# Tuning a minibinder against a bacterial pyrophosphokinase

The target is bacterial 2-amino-4-hydroxy-6-hydroxymethyldihydropteridine pyrophosphokinase.

Target sequence: MSAFSAISAVKISLSYIGIGSNLGEPVHNCDLAIRAMTADPHNRVVEVSPFYRTEPVGKKDQGWFVNAVAALETSRSPRELLKFIQTVEHEMGRERQEKWGPRIIDLDILFYNDQVVRGEDLVVPHPRLHERRFVLTPLNDIAPHLRHPLLHKSISELLAELPEGEKVMLLREADQKLCGAFSSM

Starting minibinder: MREELERAIEGLFEALTSLRELAQRLIKRTGDEKVREIIYRRYTMIRSYLIRIIVILRRLIEEV

Predicted structure:
Amino acid sequence: MSAFSAISAVKISLSYIGIGSNLGEPVHNCDLAIRAMTADPHNRVVEVSPFYRTEPVGKKDQGWFVNAVAALETSRSPRELLKFIQTVEHEMGRERQEKWGPRIIDLDILFYNDQVVRGEDLVVPHPRLHERRFVLTPLNDIAPHLRHPLLHKSISELLAELPEGEKVMLLREADQKLCGAFSSM
Amino acid sequence: MREELERAIEGLFEALTSLRELAQRLIKRTGDEKVREIIYRRYTMIRSYLIRIIVILRRLIEEV
């Protein structure tokens, strides 16, 4: 599908993207990922949550995580959006170690409108978001009333149902400058 | 040195913003699907190089 066809005949969808980093400078990595998403002509970042830090449980040799969620208007289909975020991860994520070294950034499609997608390489809503305080906390800041299409509960209800567990602490207030200058299309 | 590198990184983000705006205008103006696809592919390549340069500069900041 060409970029032109998507723009000229476009249906705009609302997606929520989970953002996480625990390597190098995680706050700067999350900022860069958000800016990379803003730089794409098919997307508009319309809201960004505060950044949160999550301490690793049981593993002292891991750096702590920074997590956030972005609300993204997009003309991309769910599969095209997956390819796009994987491209951003690839552009950012390789330390030039050998291999399969840890990624600098993790990006996940959490929701895409109210669609349910069940594929081998793409599951939307993200299959474990409702179990993860580090996802639900920032998501609740920007979309507390969003309803899960399978669980039929709002984000705020899902967050309230989580058992005690990982500590998720506010690290940085939402920075609306990270939203694109192109708020209208 | 750190401040200078951070200013360079912000300059690269400003360039990305300008190039995205240009790409959007050019895509919107042309009626030819093939030309739009060429513009999009070229912009995507440029974006990828700029992102990689920014990552390299971030690493340099960490090393100094």
């Amino acid at each position: 599908m060409s970029a032109f066809s998507a723009i000229s005949a476009v249906k705009i969808s609302l997606s929520y993207i989970g953002i996480g980093s625990n390597l190098g400078e995680p706050v700067h990595n999350c900022d860069l990922a958000i800016r990379a998403m803003t730089a794409d002509p098919h997307n508009r970042v319309v809201e960004v949550s505060p950044f949160y830090r999550t301490e690793p449980v049981g593993k002292k040799d891991q750096g702590w995580f920074v997590n956030a969620v972005a609300a993204l208007e997009t003309s991309r289909s769910p599969r095209e959006l997956l390819k796009f975020i994987q491209t951003v991860e690839h552009e950012m994520g390789r330390e030039r170690q050998e291999k399969w070294g840890p990624r600098i950034i993790d990006l996940d499609i959490l929701f895409y409108n109210d669609q349910v997608v069940r594929g081998e390489d793409l599951v939307v809503p993200h299959p474990r978001l409702h179990e993860r305080r580090f996802v639900l906390t920032p998501l609740n800041d920007i979309a507390p009333h969003l309803r899960h299409p399978l669980l039929h509960k709002s984000i705020s209800e899902l967050l309230a149902e989580l058992p005690e567990g990982e500590k998720v602490m506010l690290l940085r207030e939402a920075d609306q400058k990270l939203c694109g200058a192109f708020s209208s299309m | 040195m750190r401040e200078e590198l951070e200013r360079a990184i912000e300059g690269l983000f400003e360039a990305l913003t300008s190039l995205r705006e240009l790409a959007q205008r050019l895509i919107k103006r042309t009626g030819d699907e093939k030309v739009r696809e060429i513009i999009y592919r070229r912009y995507t390549m440029i974006r990828s190089y700029l992102i990689r340069i920014i990552v390299i500069l971030r690493r340099l900041i960490e090393e100094v």

Every structure and binding outcome here is a computed prediction, with no measured affinity behind it.

## Contacts along both binder helices

Step 1 combines R20T and I51N. R20, on binder helix 1, hydrogen bonds to the target backbone at T38, D40 and N43, while I51, on helix 2, rests against target L32, A36 and E91. The variant ranks worse, so the starting design remains the incumbent. The model cannot place the altered binder reliably. Shortening residue 20 or making residue 51 polar could be responsible.

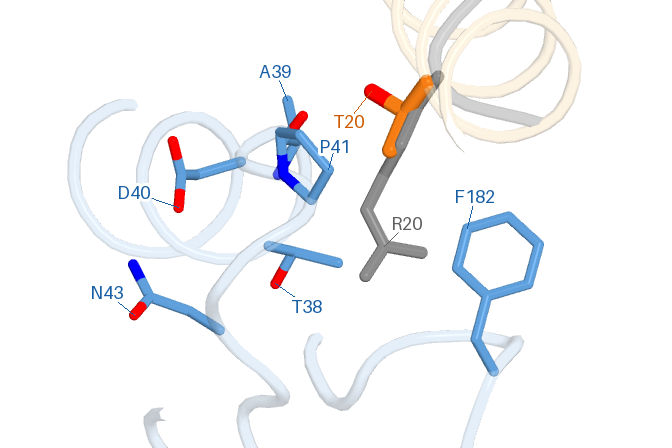
R20T overlaid on the earlier pose near target T38, D40 and N43, with the old side chain gray, the new one orange and target residues blue. Dashes in these pictures mark polar contacts in a single prediction; some don't hold up in repeat predictions, and the text doesn't count them.

Step 2 makes Q24K, S48D and E62S. Q24 touches target P41, S48 hydrogen bonds to target E91, and E62 lies near the similarly charged target E25. Predicted binding is reduced, and the binder's position becomes uncertain. An aspartate beside E91 may be repelled, though its effect cannot be separated from the other substitutions.

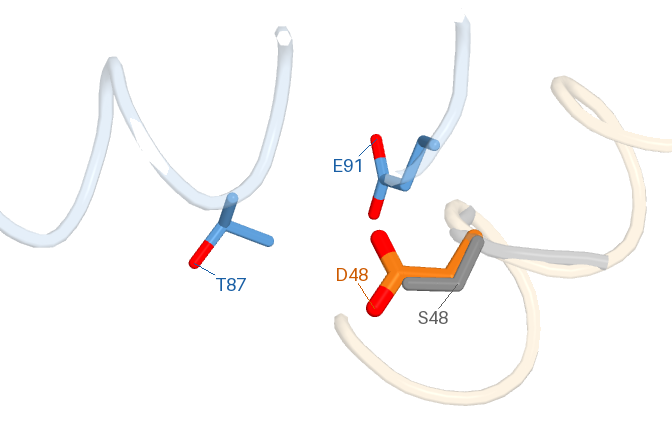
S48D overlaid on the earlier pose beside target T87 and E91.

Step 3 pairs F13L with I54M. Both original residues contact target L32, and F13 also lies against target R35. By the model, this variant is less likely to bind, and no dependable bound arrangement emerges. The replacements are still hydrophobic, which suggests that shape matters at one or both positions.

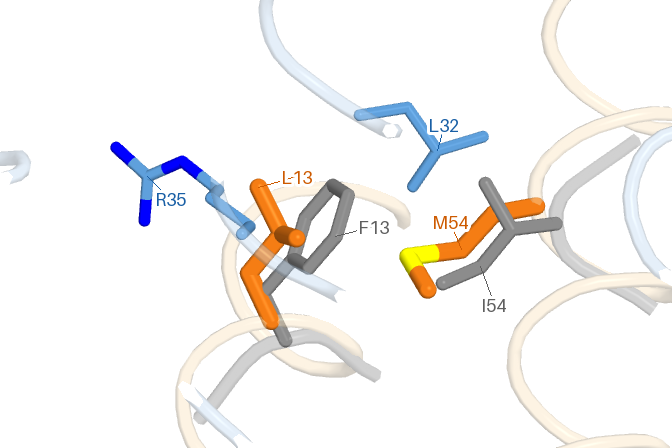
F13L and I54M with target L32 and R35.

## Helix 2 near target E91

Step 4 is R52K, at an arginine that only grazes target H90 and E91. Predicted binding is essentially unchanged, and the incumbent stays. The lysine brushes E91 alone. Keeping a positive charge at such a marginal contact probably disturbs little.

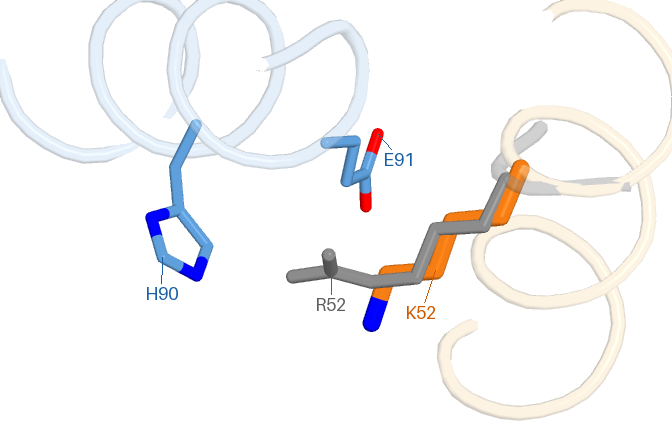
R52K next to target H90 and E91.

Step 5 brings together E21T, R36I and R59W. E21 has no persistent target partner, R36 skims target F4, and R59 hydrogen bonds to the backbone of target R94. The combination ranks worse and cannot be positioned with confidence. Replacing R59 is a plausible cause, since it has the clearest contact, but the others may contribute.

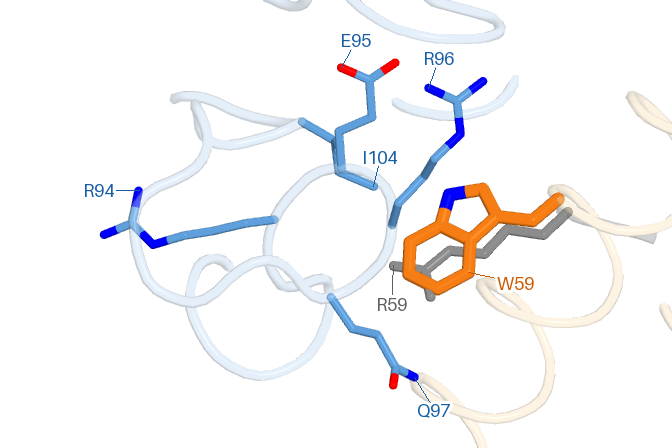
R59W beside target R94 through Q97 and I104.

Step 6 tests S48R, replacing the serine that sits against target E91 and hydrogen bonds to it. Predicted binding is reduced, with no trustworthy pose to inspect. Arginine complements glutamate in charge, but this site may have room only for a small hydrogen bond donor. That reading also fits the variant containing S48D.

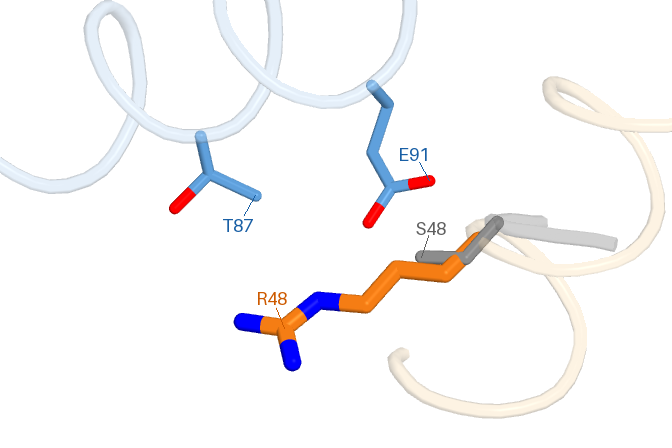
S48R with target T87 and E91.

## Helix 1 at the target's D40 loop

Step 7 makes R20N. The arginine lies across target A39 and D40 and bonds to the backbone of T38, D40 and N43. This variant ranks far better and becomes the incumbent. Asparagine keeps the packing and the T38 and D40 bonds, giving up the one to N43, while binder I27 now reaches target P41. A compact amide may let the helix settle closer to the loop. Threonine is also short, but in step 1 it comes with I51N, so its own effect is unknown.

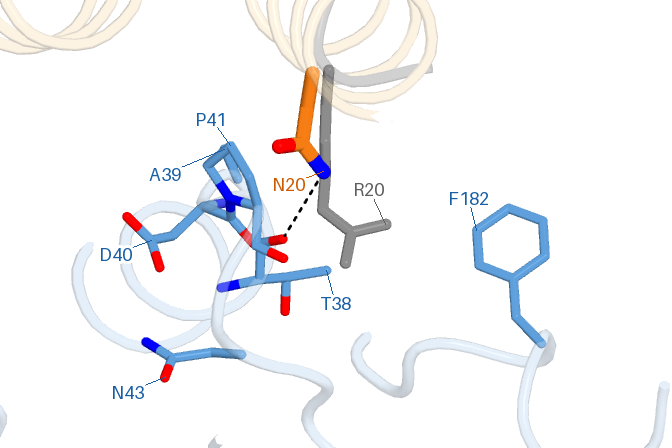
R20N among target T38, A39, D40, P41 and N43.

## The end and middle of helix 2

Step 8 tries E62N, where the binder's glutamate presses against target E25. It ranks about level with the incumbent and is not kept. Asparagine still touches E25 and removes the pairing of negative charges. That repulsion apparently costs little, perhaps because solvent screens it near the helix end.

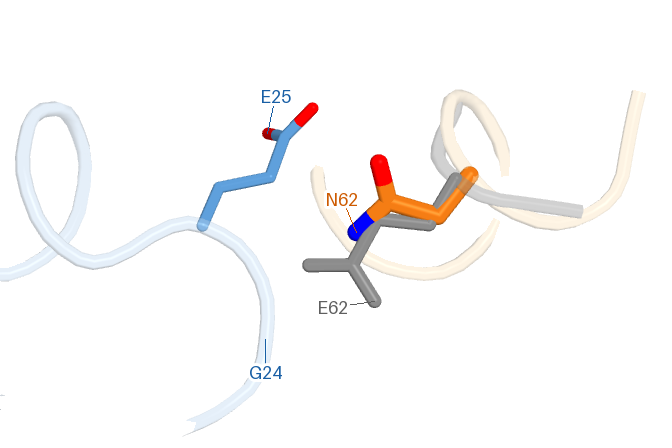
E62N near target G24 and E25.

Step 9 is I51T, at an isoleucine that contacts target A36 and E91 in the incumbent. Predicted binding is sharply reduced, and the model no longer settles on a pose. Threonine is branched like isoleucine but smaller and polar, so it probably fills this largely nonpolar site poorly. This also casts suspicion on I51N in step 1.

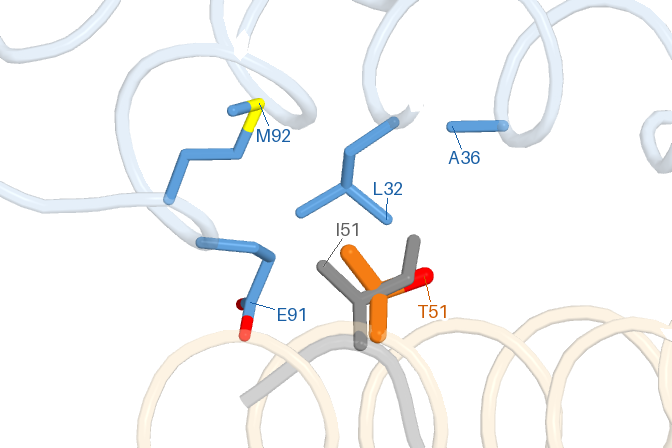
I51T surrounded by target L32, A36, E91 and M92.

## The target helix from H28 and the loop beyond it

Step 10 introduces L16M, where leucine touches target A39. Predicted binding is improved, making this the new incumbent. Methionine spans target R35 as well as A39, plausibly because its unbranched chain reaches farther.

Other contacts move too. Binder R47 trades its salt bridge with target E91 for one with D40 and gains a bond to the A39 backbone. Binder I51 picks up target M92, while N20 loses its bond to target T38. Some of the benefit may come from this rearrangement.

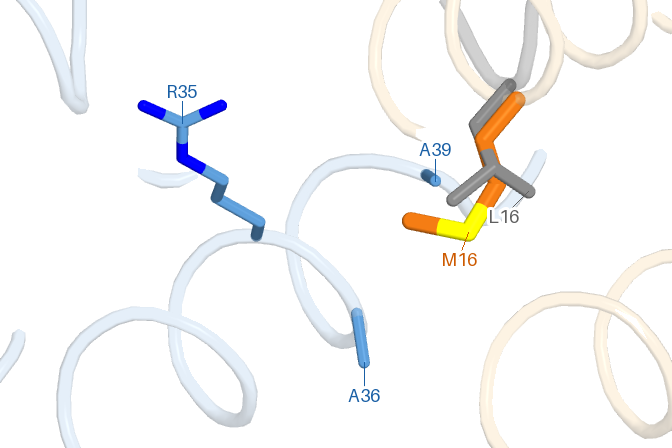
L16M alongside target R35, A36 and A39.

Step 11 combines Q24I and R58Y. Q24 rests on target P41, while R58 forms a salt bridge with target E25 and a hydrogen bond with H28. The pair ranks better, and both are carried forward.

I24 keeps the P41 contact, and Y58 lies against target H28 and L32. The polar bonds of R58 disappear, as do the salt bridge from binder R2 to target E25 and the bond from binder R59 to target R94. Nonpolar packing may be worth more here than those polar links, although neither substitution can be credited alone.

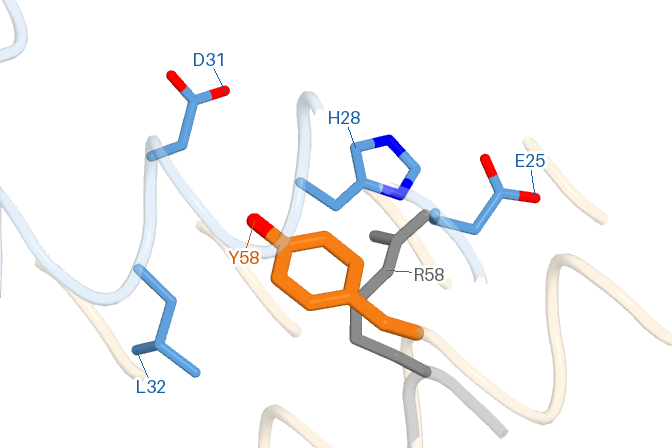
R58Y with target E25, H28, D31 and L32.

Step 12 makes Y43N. The tyrosine covers target A39 and P41 and hydrogen bonds to the A39 backbone. The model rates the variant less likely to bind, so it is dropped. Asparagine retains only the P41 contact, and neighboring binder Y40 loses its bonds to target D40 and R76. Bonds from binder N20 and R59 to the target backbone return, evidently without compensating. Position 43 seems to need the reach and broad surface of tyrosine.

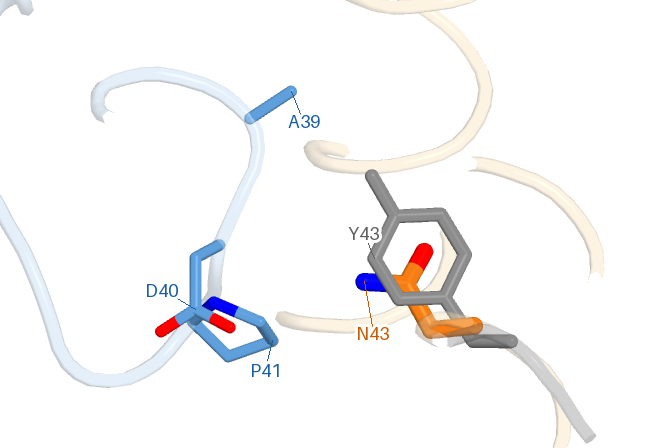
Y43N beside target A39, D40 and P41.

## Around target E91 and L32

Step 13 applies R52K to the current incumbent, whose R52 still makes only glancing contact with target H90 and E91. The ranking hardly moves, and arginine stays. Lysine again just skims E91, consistent with a peripheral position that accepts either positive side chain.

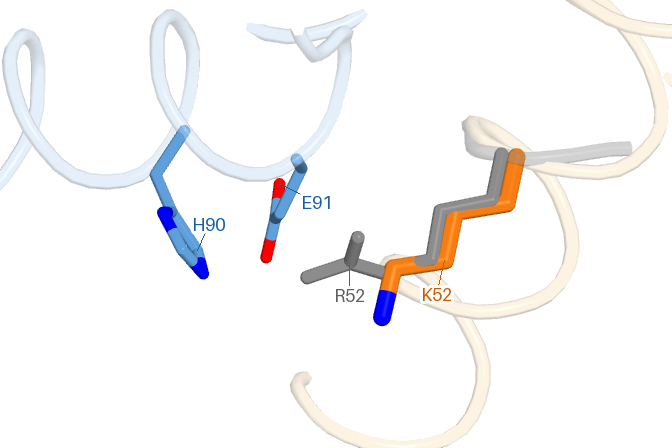
R52K with target H90 and E91.

Step 14 tests I51F, with the isoleucine now nestled among target L32, A36, E91 and M92. It ranks far worse. Phenylalanine loses L32, and the binder shifts: M16 leaves target R35, and N20 loses its contact with target A39 and its bond to the D40 backbone. Binder N20 and I27 gain contacts with target P41 and I7, respectively. The ring is probably too bulky for this site, displacing the binder enough to disturb its other helix.

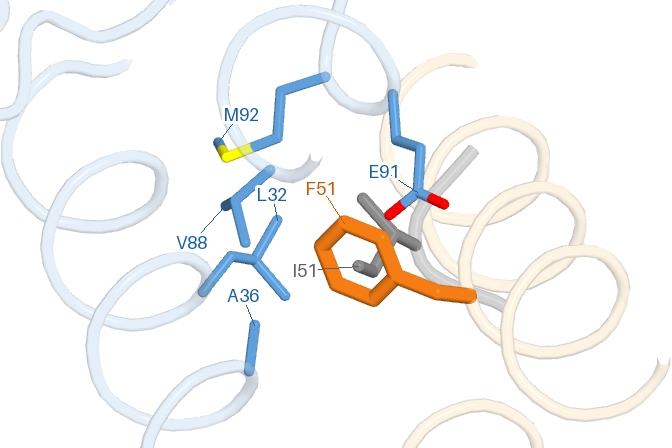
I51F amid target L32, A36, V88, E91 and M92.

## Along helix 1 and the interface rim

Step 15 is F13Y, on a ring that leans against target L32 and R35. Predicted binding is about the same, and the incumbent keeps phenylalanine. Tyrosine has the same partners, suggesting that the ring does the work and the hydroxyl adds little.

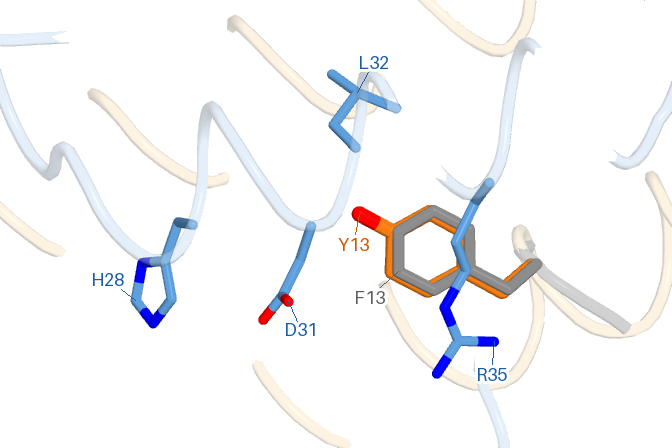
F13Y near target H28, D31, L32 and R35.

Step 16 combines I27M, R29A and R52K. I27 contacts target P41, R29 has no lasting target contact, and R52 lightly touches target H90 and E91. Predicted binding is improved, and all three are kept. M27 stays on P41, A29 remains without a steady partner, and K52 now sits more fully against E91. R52K alone makes no clear difference in earlier steps, so the gain may involve the other substitutions or the combination. The contacts do not settle it.

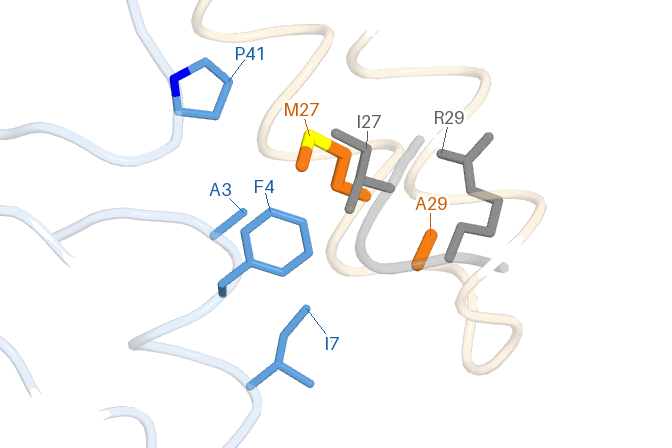
I27M and R29A with target A3, F4, I7 and P41.

## What this target wants from a binder

The best design is the one from step 16, carrying L16M, R20N, Q24I, I27M, R29A, R52K and R58Y. It ranks far better than the start, and its interface is predicted with confidence.

Its sequence: MREELERAIEGLFEAMTSLNELAIRLMKATGDEKVREIIYRRYTMIRSYLIKIIVILYRLIEEV

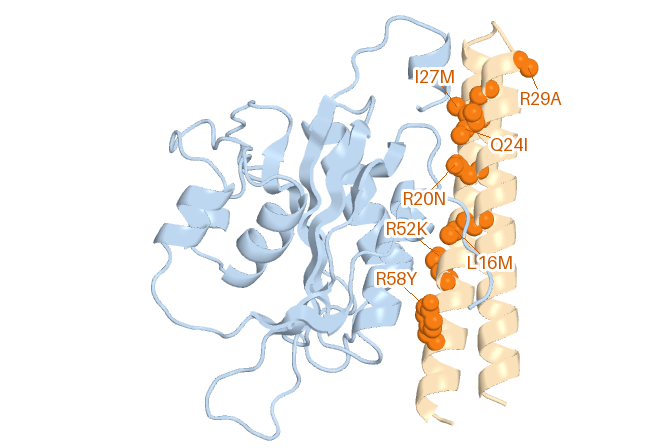
The whole final complex, with the target pale blue, the binder pale orange and side chains that differ from the start as orange spheres.

The predictions favor a well-fitted nonpolar surface against target L32, R35 and A36. At binder position 51, isoleucine is preferred over both the smaller, polar threonine and the larger phenylalanine. Around it sit I54, methionine at 16, and an aromatic ring at 13, where phenylalanine and tyrosine serve about equally. Y58 extends this surface to target H28, though it is tested only alongside Q24I.

At the target loop from A39 to H42, the predictions favor a short amide at binder position 20 and tyrosine at 43, both bonding to backbone. Binder Y40 and R47 engage target D40, but neither is varied. Nonpolar residues at binder positions 24 and 27 cover target P41, with support only from combined substitutions.

Opposite target E91, the model prefers to keep a small serine at binder position 48, and both variants with a charge there rank worse. Removing the negative charge at binder position 62, or exchanging arginine for lysine at 52 alone, does little. The changes to avoid, by these predictions, are resizing I51 or making it polar, shortening Y43, and crowding position 48 for the sake of a charge pair.